# A nanobody on the helices of a viral NadR/Ttd14 protein

The starting design is a 125-residue nanobody that lies across a largely helical surface of a viral NadR/Ttd14 AAA domain-containing protein, shown here as what may be a single domain. All structures below are computer models, so every effect on binding is a prediction rather than a measurement.

Target: MKNTIIINLVGGPCCGKTTTAAGLFAKMKLHTKQQVEIVTEVIKDYVYDENKMAMQDQVLITANQNHRLFRLQGKVDFVVSDASLLNGIVYNEFYNDQENISSIVSIQLYEQYQNIVFLLPRKPEYDQYGRTQSLEEAKVIDQLFVENLDNLNVPYIDMRQYTHEEMPTRILEILSKQYGFNTY

Starting nanobody: QVQLVESGGGSVQAGGSLRLSCAASGYTLSDSVIGWFRQAPGKEREGVAALFAYDGKTYYADSVKGRFTVSLDNAKNTVYLQMNSLKPEDTALYYCAALRFDDDSSGYDYGLIYWGQGTQVTVSA

The two are predicted to dock like this:
Amino acid sequence: MKNTIIINLVGGPCCGKTTTAAGLFAKMKLHTKQQVEIVTEVIKDYVYDENKMAMQDQVLITANQNHRLFRLQGKVDFVVSDASLLNGIVYNEFYNDQENISSIVSIQLYEQYQNIVFLLPRKPEYDQYGRTQSLEEAKVIDQLFVENLDNLNVPYIDMRQYTHEEMPTRILEILSKQYGFNTY
Amino acid sequence: QVQLVESGGGSVQAGGSLRLSCAASGYTLSDSVIGWFRQAPGKEREGVAALFAYDGKTYYADSVKGRFTVSLDNAKNTVYLQMNSLKPEDTALYYCAALRFDDDSSGYDYGLIYWGQGTQVTVSA
């Protein structure tokens, strides 16, 4: 049985989680015989399938999202995730403190896995067009990520000094040096 | 067809107890995640308890922790919410919901959520 490690890419709006996850996943698959999978947001699949009955309260959405991680435990060496269970905790605090049980579930499910957390930088240019958050709100969310990680005693690797272009390469180097990612 | 039917609601004085039931047909709850939710007049629906039946773990909102208990009777395919030390602020329409994952792949890469129709709980001072 494999010791599955979840690579959590976290950060506020415009931090490039999805792009970084895709780039990291591709680089890992090209350079190892270890088993690597990627986990994406379940909510997007509901939207694309036009399945409004499946778009439900946050706790059941969290349970859905968790299942994508749960089903992989013991079966693969690494999971790259742009849909960290930690994301929900920060956004629940920012938007709606009334979803207490969803945050409780998220942190306790997170704690059942072996995790690495990479805190991604905000992109140099923040484009307000089409977004729900202003730049000022994005800065608040950035701070909430750090505060919640610290308050929950979640260790993280601060990637805020690197560019988004080099991000998959820098993460791969850390995984190789410190977390048992074996290259060929 | 999956159906969830809640029962056990009613009126009770503060400090009293009620047990809500959620009986499922068309799906075995032991492989699912079941949530209890409530909606008070003029408020948004909120989750109060969750049972991850496949590993037995339970979760509670802070407002009900220590007073409410969720459990599953596999033989009856029924989940219960035991509500003790009830307060007027617990007055709400209570719903159960179940998250079903198909073993045979349903064409969706996610679980489907089924809702009951709700049962009213009224707690008088």

Numbering runs sequentially along each chain, with no antibody scheme. The binder's CDR3 loop covers target Val42 to Asp49 and Leu60 to Arg68. Its CDR2 loop reaches target Ala63, Phe70 and the helix from Ile101 to Gln112. The framework joins in too: binder Phe37 and Trp115 rest against target Asp57, which forms a salt bridge with binder Arg45.

Each step alters the template, meaning the best design so far, and is judged against it.

## The C-terminal end of CDR3

Step 1 is p.Gly111Ala. The backbone of binder Gly111 hydrogen bonds to target Tyr46 and Asn64. Predicted affinity is far lower, and the model finds no reliable binding pose. A methyl group may not fit this close to the target, or the loop may need a backbone shape that only glycine adopts easily.

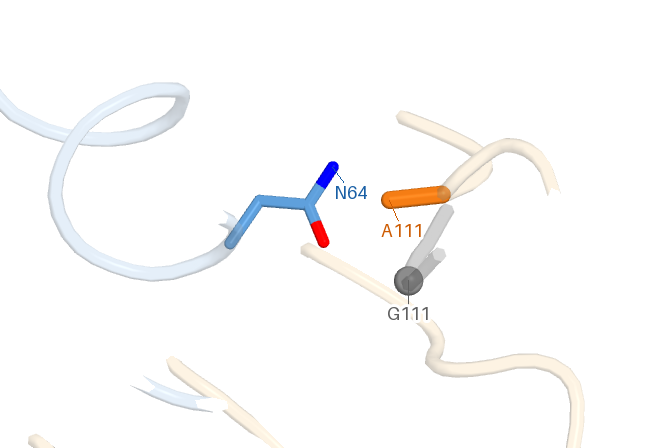
p.Gly111Ala near target Asn64, with the old side chain gray, the new one orange and target residues blue. The close-ups each come from a single predicted structure, whose polar contacts are dashed; a bond that most other predictions lack is treated as absent in the text.

In step 2, p.Leu112Phe replaces a binder leucine that only grazes target Asn51. The variant is much less likely to bind, by the model, and has no trustworthy placement. So faint a contact does not explain the result, though a rigid ring could disturb the loop next to Gly111.

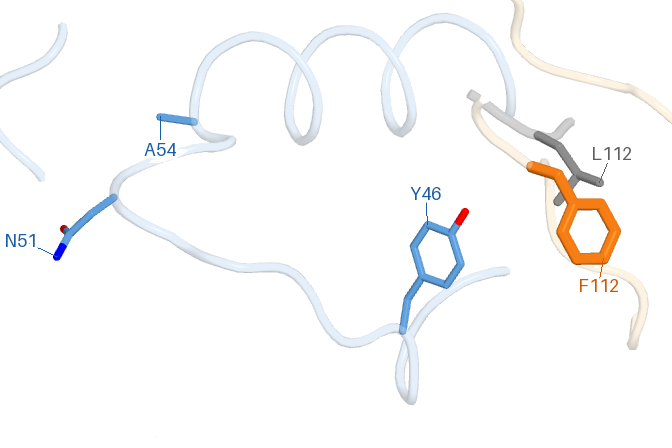
p.Leu112Phe with target Tyr46, Asn51 and Ala54.

Step 3 pairs p.Gly111Gln with p.Ile113Glu, changing the same glycine and an isoleucine that leans on target Leu60. The predicted effect is strongly negative, again without a dependable pose. Glutamine may crowd the loop, and glutamate would bring charge to a hydrophobic contact, but their shares cannot be separated. The starting design remains the template.

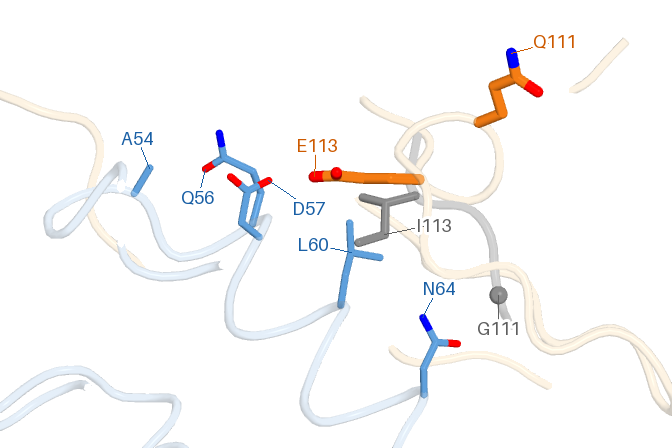
p.Gly111Gln and p.Ile113Glu with target Ala54, Gln56, Asp57, Leu60 and Asn64.

## CDR2 and the helix around target Val105

Step 4, p.Tyr59Phe, removes the hydroxyl from a binder ring that lies against target Ile101, Val105 and Gln108. Predicted affinity is higher, and this becomes the template. Phe59 keeps Val105 and Gln108, while its contact with Ile101 fades, as does that of binder Phe37 with target Val59. No new contact explains the gain; perhaps this mostly nonpolar patch offers a hydroxyl nothing in return for the water it sheds.

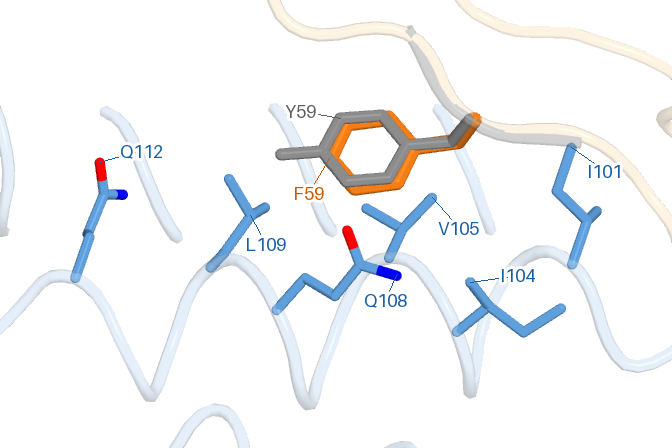
p.Tyr59Phe beside target Ile101, Val105, Gln108 and Leu109.

Step 5 makes p.Asp55Glu, at a binder residue that just brushes target Gln112. By the model, this design is more likely to bind, so Glu55 joins Phe59 in the template. The glutamate hydrogen bonds to target Asn66 and Gln112 and rests on Phe70, apparently because an extra methylene brings them within reach. Binder Tyr54 also gains a hydrogen bond to target Asn66 and contact with His67, and binder Phe59 now meets target Leu109.

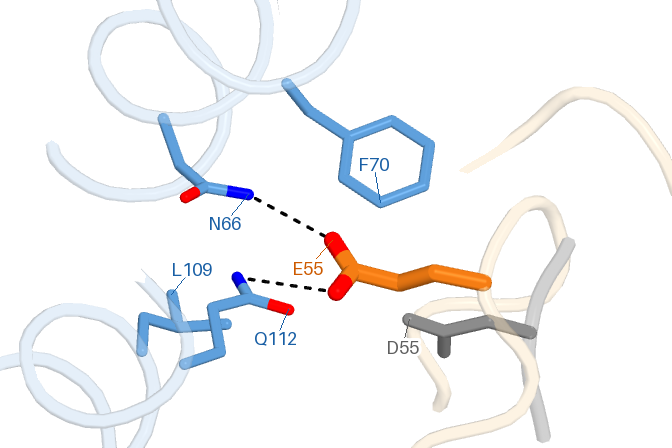
p.Asp55Glu among target Asn66, Phe70, Leu109 and Gln112.

Step 6 combines p.Tyr54Glu and p.Phe59Leu. Binder Tyr54 bonds to target Asn66 and touches His67 and Phe70, while binder Phe59 in this template spans target Ile101, Val105, Gln108 and Leu109. Predicted affinity is much lower, and no convincing complex emerges. Two rings leave at once, so this step cannot assign the loss to either.

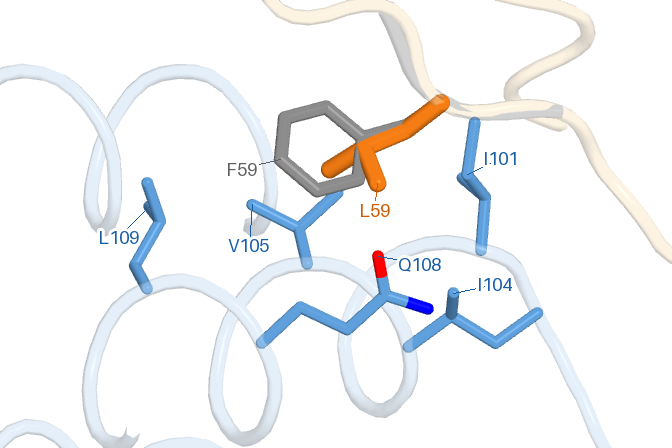
p.Phe59Leu, laid onto the earlier design's pose, with target Ile101, Val105, Gln108 and Leu109.

Step 7 takes p.Phe59Leu alone, at the ring covering those same target residues. The predicted effect is again strongly negative. Leu59 holds no lasting contact and the nanobody shifts, separating binder Phe37 from target Asp57 and binder Asp109 from target Arg68. Hydrophobicity alone seems insufficient without a broad, flat ring. This mutation could account for step 6 by itself, leaving the effect of Glu54 unknown.

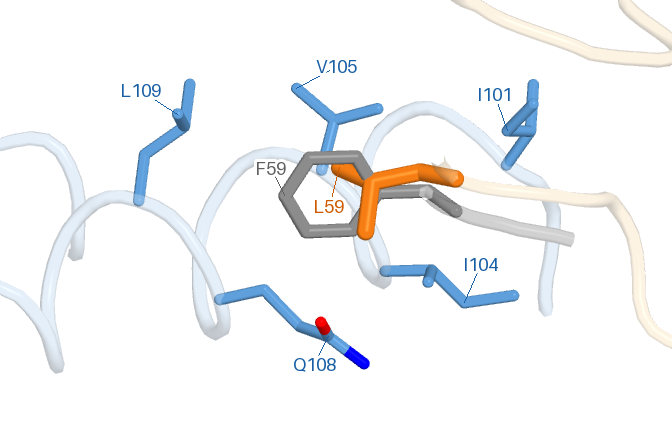
p.Phe59Leu facing target Ile101, Val105, Gln108 and Leu109.

## Aromatic side chains in CDR3 and CDR2

Step 8 introduces p.Tyr110Trp. Binder Tyr110 sits against target Val42, Asp45, Tyr46 and Asp49, and hydrogen bonds to Asp49 and Asn51. The model rates the variant less likely to bind. Trp110 still covers Val42, Asp45 and Tyr46 but loses Asp49 and Asn51, and the backbone of binder Asp109 lets go of target Arg68. The larger ring probably cannot put a polar group where tyrosine holds its hydroxyl.

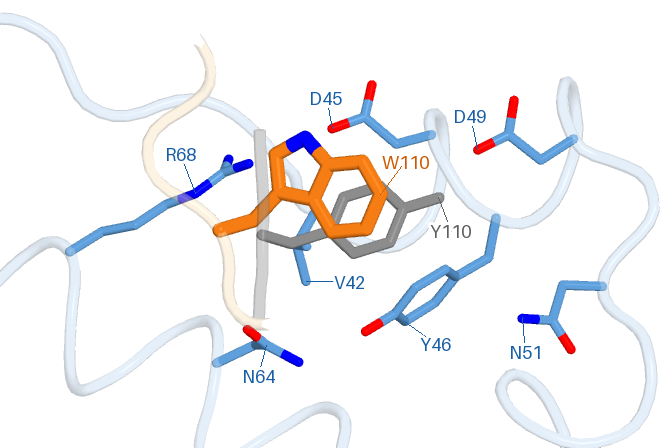
p.Tyr110Trp with target Val42, Asp45, Tyr46, Asp49, Asn51 and Arg68.

In step 9, p.Phe59Gln changes the ring over target Val105 and its neighbors, and p.Phe101Leu changes a binder ring lying on target Asn64 and His67. Predicted affinity is far lower, with no credible docking arrangement. Both mutations give up flat packing surface, and either or both could be responsible.

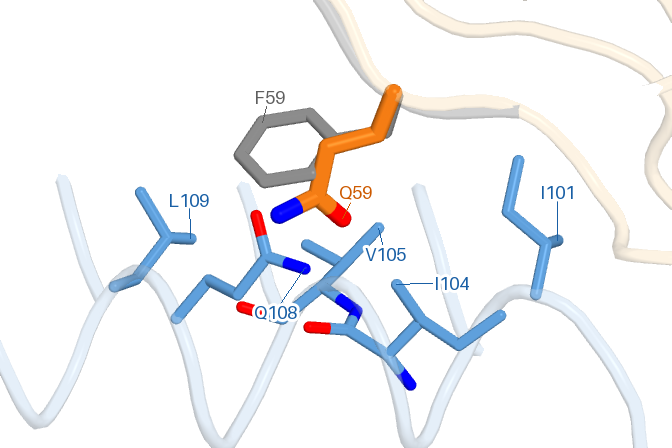
p.Phe59Gln, placed on the earlier design's pose, near target Ile101, Val105, Gln108 and Leu109.

Step 10 tries p.Phe59Val at that contact with target Ile101, Val105, Gln108 and Leu109. This variant is far less likely to bind, by the model, which cannot settle on a pose. Valine is shorter even than leucine and presumably leaves the patch uncovered, supporting the idea that the position needs an aromatic ring.

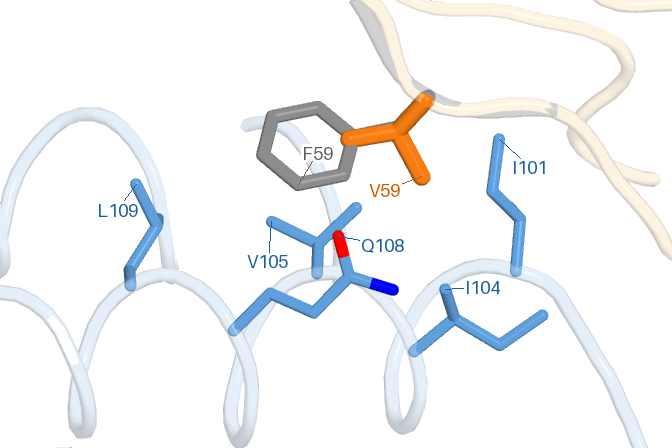
p.Phe59Val, superimposed on the earlier design's pose, with target Ile101, Val105, Gln108 and Leu109.

Step 11, p.Tyr110Asn, replaces the binder tyrosine that spans target Val42 to Asn51. The predicted effect is negative. Asn110 trades the tyrosine's contacts for a hydrogen bond to target Arg68, which binder Tyr108 now touches too. Binder Asp109 loses its salt bridge and backbone bond to that arginine, and binder Leu99 leaves target Leu60. Together with step 8, this suggests the site wants both a ring and a well-placed hydroxyl. The template still carries only Glu55 and Phe59.

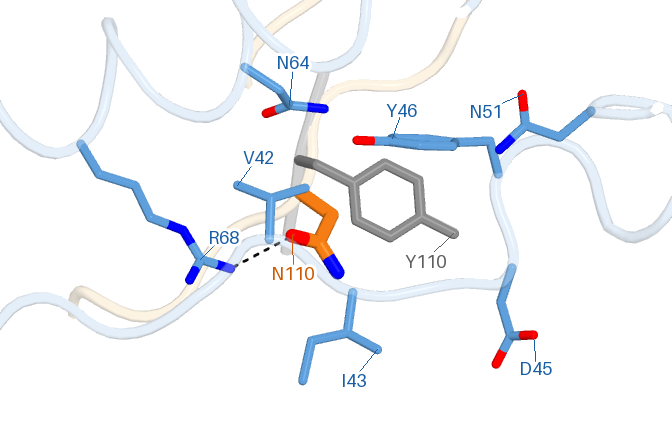
p.Tyr110Asn with target Val42, Asp45, Tyr46, Asn51 and Arg68.

## CDR2 around target Asn66 and Phe70

Step 12 is p.Glu55Gln, which neutralizes the binder side chain that bonds to target Asn66 and Gln112 and lies on Phe70. Predicted affinity is essentially unchanged, and the template keeps glutamate. Gln55 preserves all those interactions, and binder Tyr110 picks up packing with target Asn51. Length and hydrogen bonding appear to matter more here than negative charge.

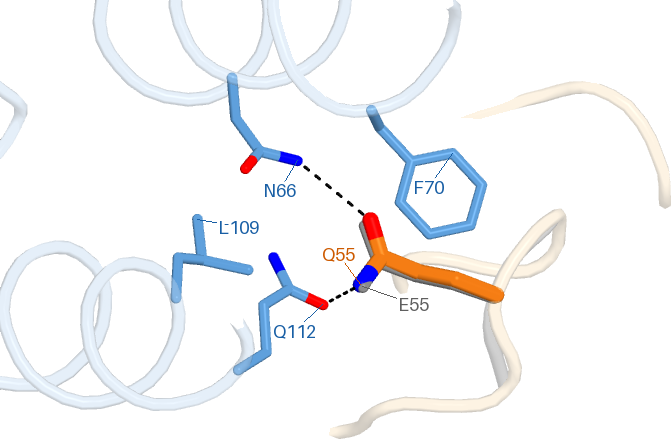
p.Glu55Gln among target Asn66, Phe70, Leu109 and Gln112.

Step 13 puts p.Glu55Tyr at the same junction of target Asn66, Phe70 and Gln112. The model finds binding much less likely. Tyr55 lies against Phe70, Leu109 and Gln112 but makes none of the glutamate's hydrogen bonds. The backbone of binder Gly111 regains its bond to target Tyr46, while binder Tyr54 parts from target His67 and binder Leu99 from target Leu60. Extra ring surface seems a poor exchange for well-aimed polar contacts.

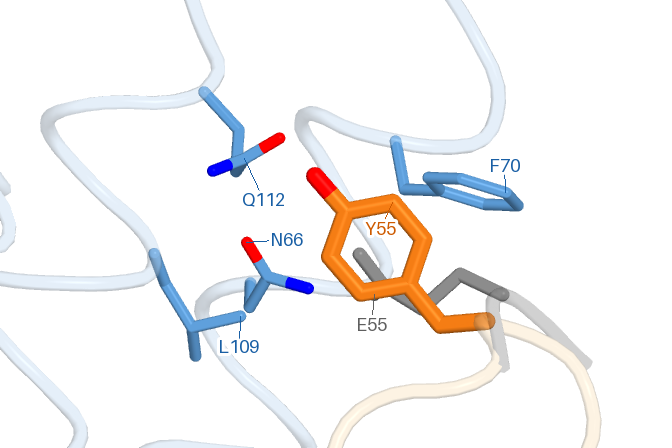
p.Glu55Tyr with target Asn66, Phe70, Leu109 and Gln112.

Step 14 brings p.Ala50Met together with p.Tyr54Gln. Binder Ala50 scarcely reaches target Val59 and Ile101, and binder Tyr54 engages target Asn66, His67 and Phe70. The predicted effect is positive, and both mutations enter the template. Met50 settles against Val59 and Ile101, while Gln54 keeps only Phe70.

Elsewhere, binder Phe37 regains target Val59 and binder Asp103 forms a salt bridge with target Arg71. Binder Glu55 loses its bond to target Gln112, and binder Leu99 loses target Leu60 and Asn64. Methionine plausibly fills a hydrophobic gap, but neither mutation is tested alone, so the credit belongs to the pair.

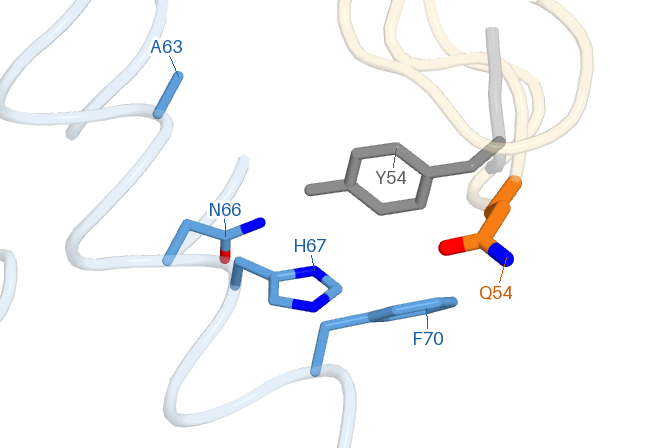
p.Tyr54Gln near target Ala63, Asn66, His67 and Phe70.

Step 15 makes p.Glu55Arg, where the binder glutamate now bonds to target Asn66 and touches Phe70. Predicted affinity is far lower, and the placement of the nanobody becomes uncertain. Since neutral glutamine is tolerated in step 12, losing the negative charge is an unlikely explanation. Arginine may be too long, or its positive charge unwelcome.

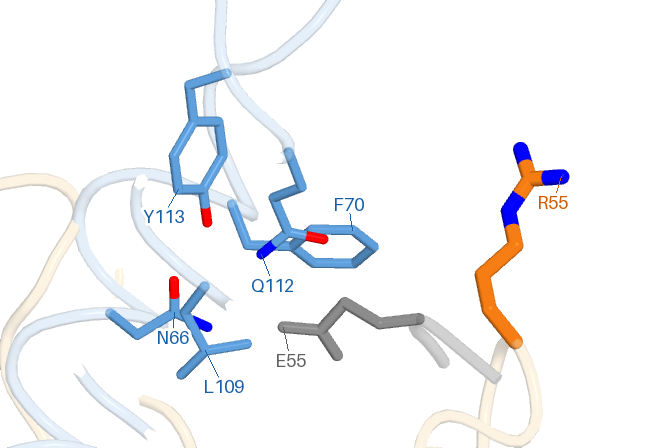
p.Glu55Arg, laid onto the earlier design's pose, with target Asn66, Phe70, Gln112 and Tyr113.

## Rings on either side of target Ala63

In step 16, p.Phe52Gln replaces a binder ring nestled against target Ala63, Val105 and Leu109. The predicted effect is strongly negative, with no well-defined pose. These partners are all nonpolar, so a glutamine would likely cover them poorly and bury an amide without a hydrogen bonding partner.

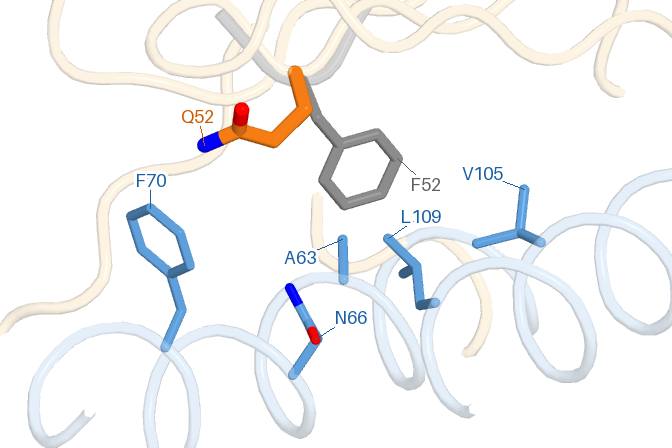
p.Phe52Gln with target Ala63, Asn66, Phe70, Val105 and Leu109.

Step 17, p.Phe101Gly, removes the binder side chain resting on target Asn64 and His67. By the model, the variant is far less likely to bind. Gly101 makes no stable contact and the nanobody moves. Binder Arg45 loses its hydrogen bond to target Gln56, binder Asp103 loses its salt bridge with target Arg71, and binder Asp109 draws away from the like charge of target Asp45. The ring probably anchors CDR3, and glycine may also loosen the loop.

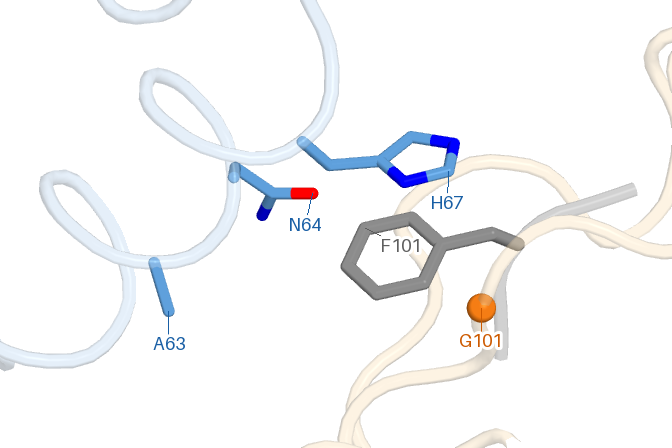
p.Phe101Gly beside target Ala63, Asn64 and His67.

## The whole interface

The best design is the template from step 14, carrying p.Ala50Met, p.Tyr54Gln, p.Asp55Glu and p.Tyr59Phe, all in CDR2. Its predicted affinity is far higher than that of the starting nanobody, and the model is confident about its interface.

Final nanobody: QVQLVESGGGSVQAGGSLRLSCAASGYTLSDSVIGWFRQAPGKEREGVAMLFAQEGKTFYADSVKGRFTVSLDNAKNTVYLQMNSLKPEDTALYYCAALRFDDDSSGYDYGLIYWGQGTQVTVSA

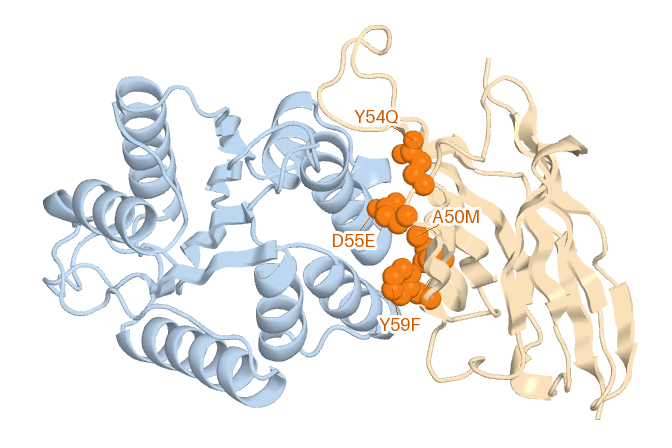
The final complex, with the target pale blue, the binder pale orange and side chains that differ from the start as orange spheres.

The predictions favor a binder that covers the target's hydrophobic patch at Ala63, Val105 and Leu109 with rings, as Phe52 and Phe59 do, and sets another, Phe101, against target Asn64 and His67. Binder position 110 does best as tyrosine, packing around target Tyr46 and bonding to Asp49. Position 55 suits glutamate or glutamine, long enough to reach target Asn66. Binder Met50 against target Val59 and Ile101 is favored in combination with Gln54.

Around these, the modeled interface retains binder Phe37, Ile113 and Trp115 on target Leu60, and salt bridges from binder Arg45 to target Asp57 and from binder Asp103 to target Arg71. The predictions argue against replacing binder Gly111, putting phenylalanine at 112, placing tyrosine or arginine at 55, or trading the rings at 52, 59, 101 and 110 for smaller side chains.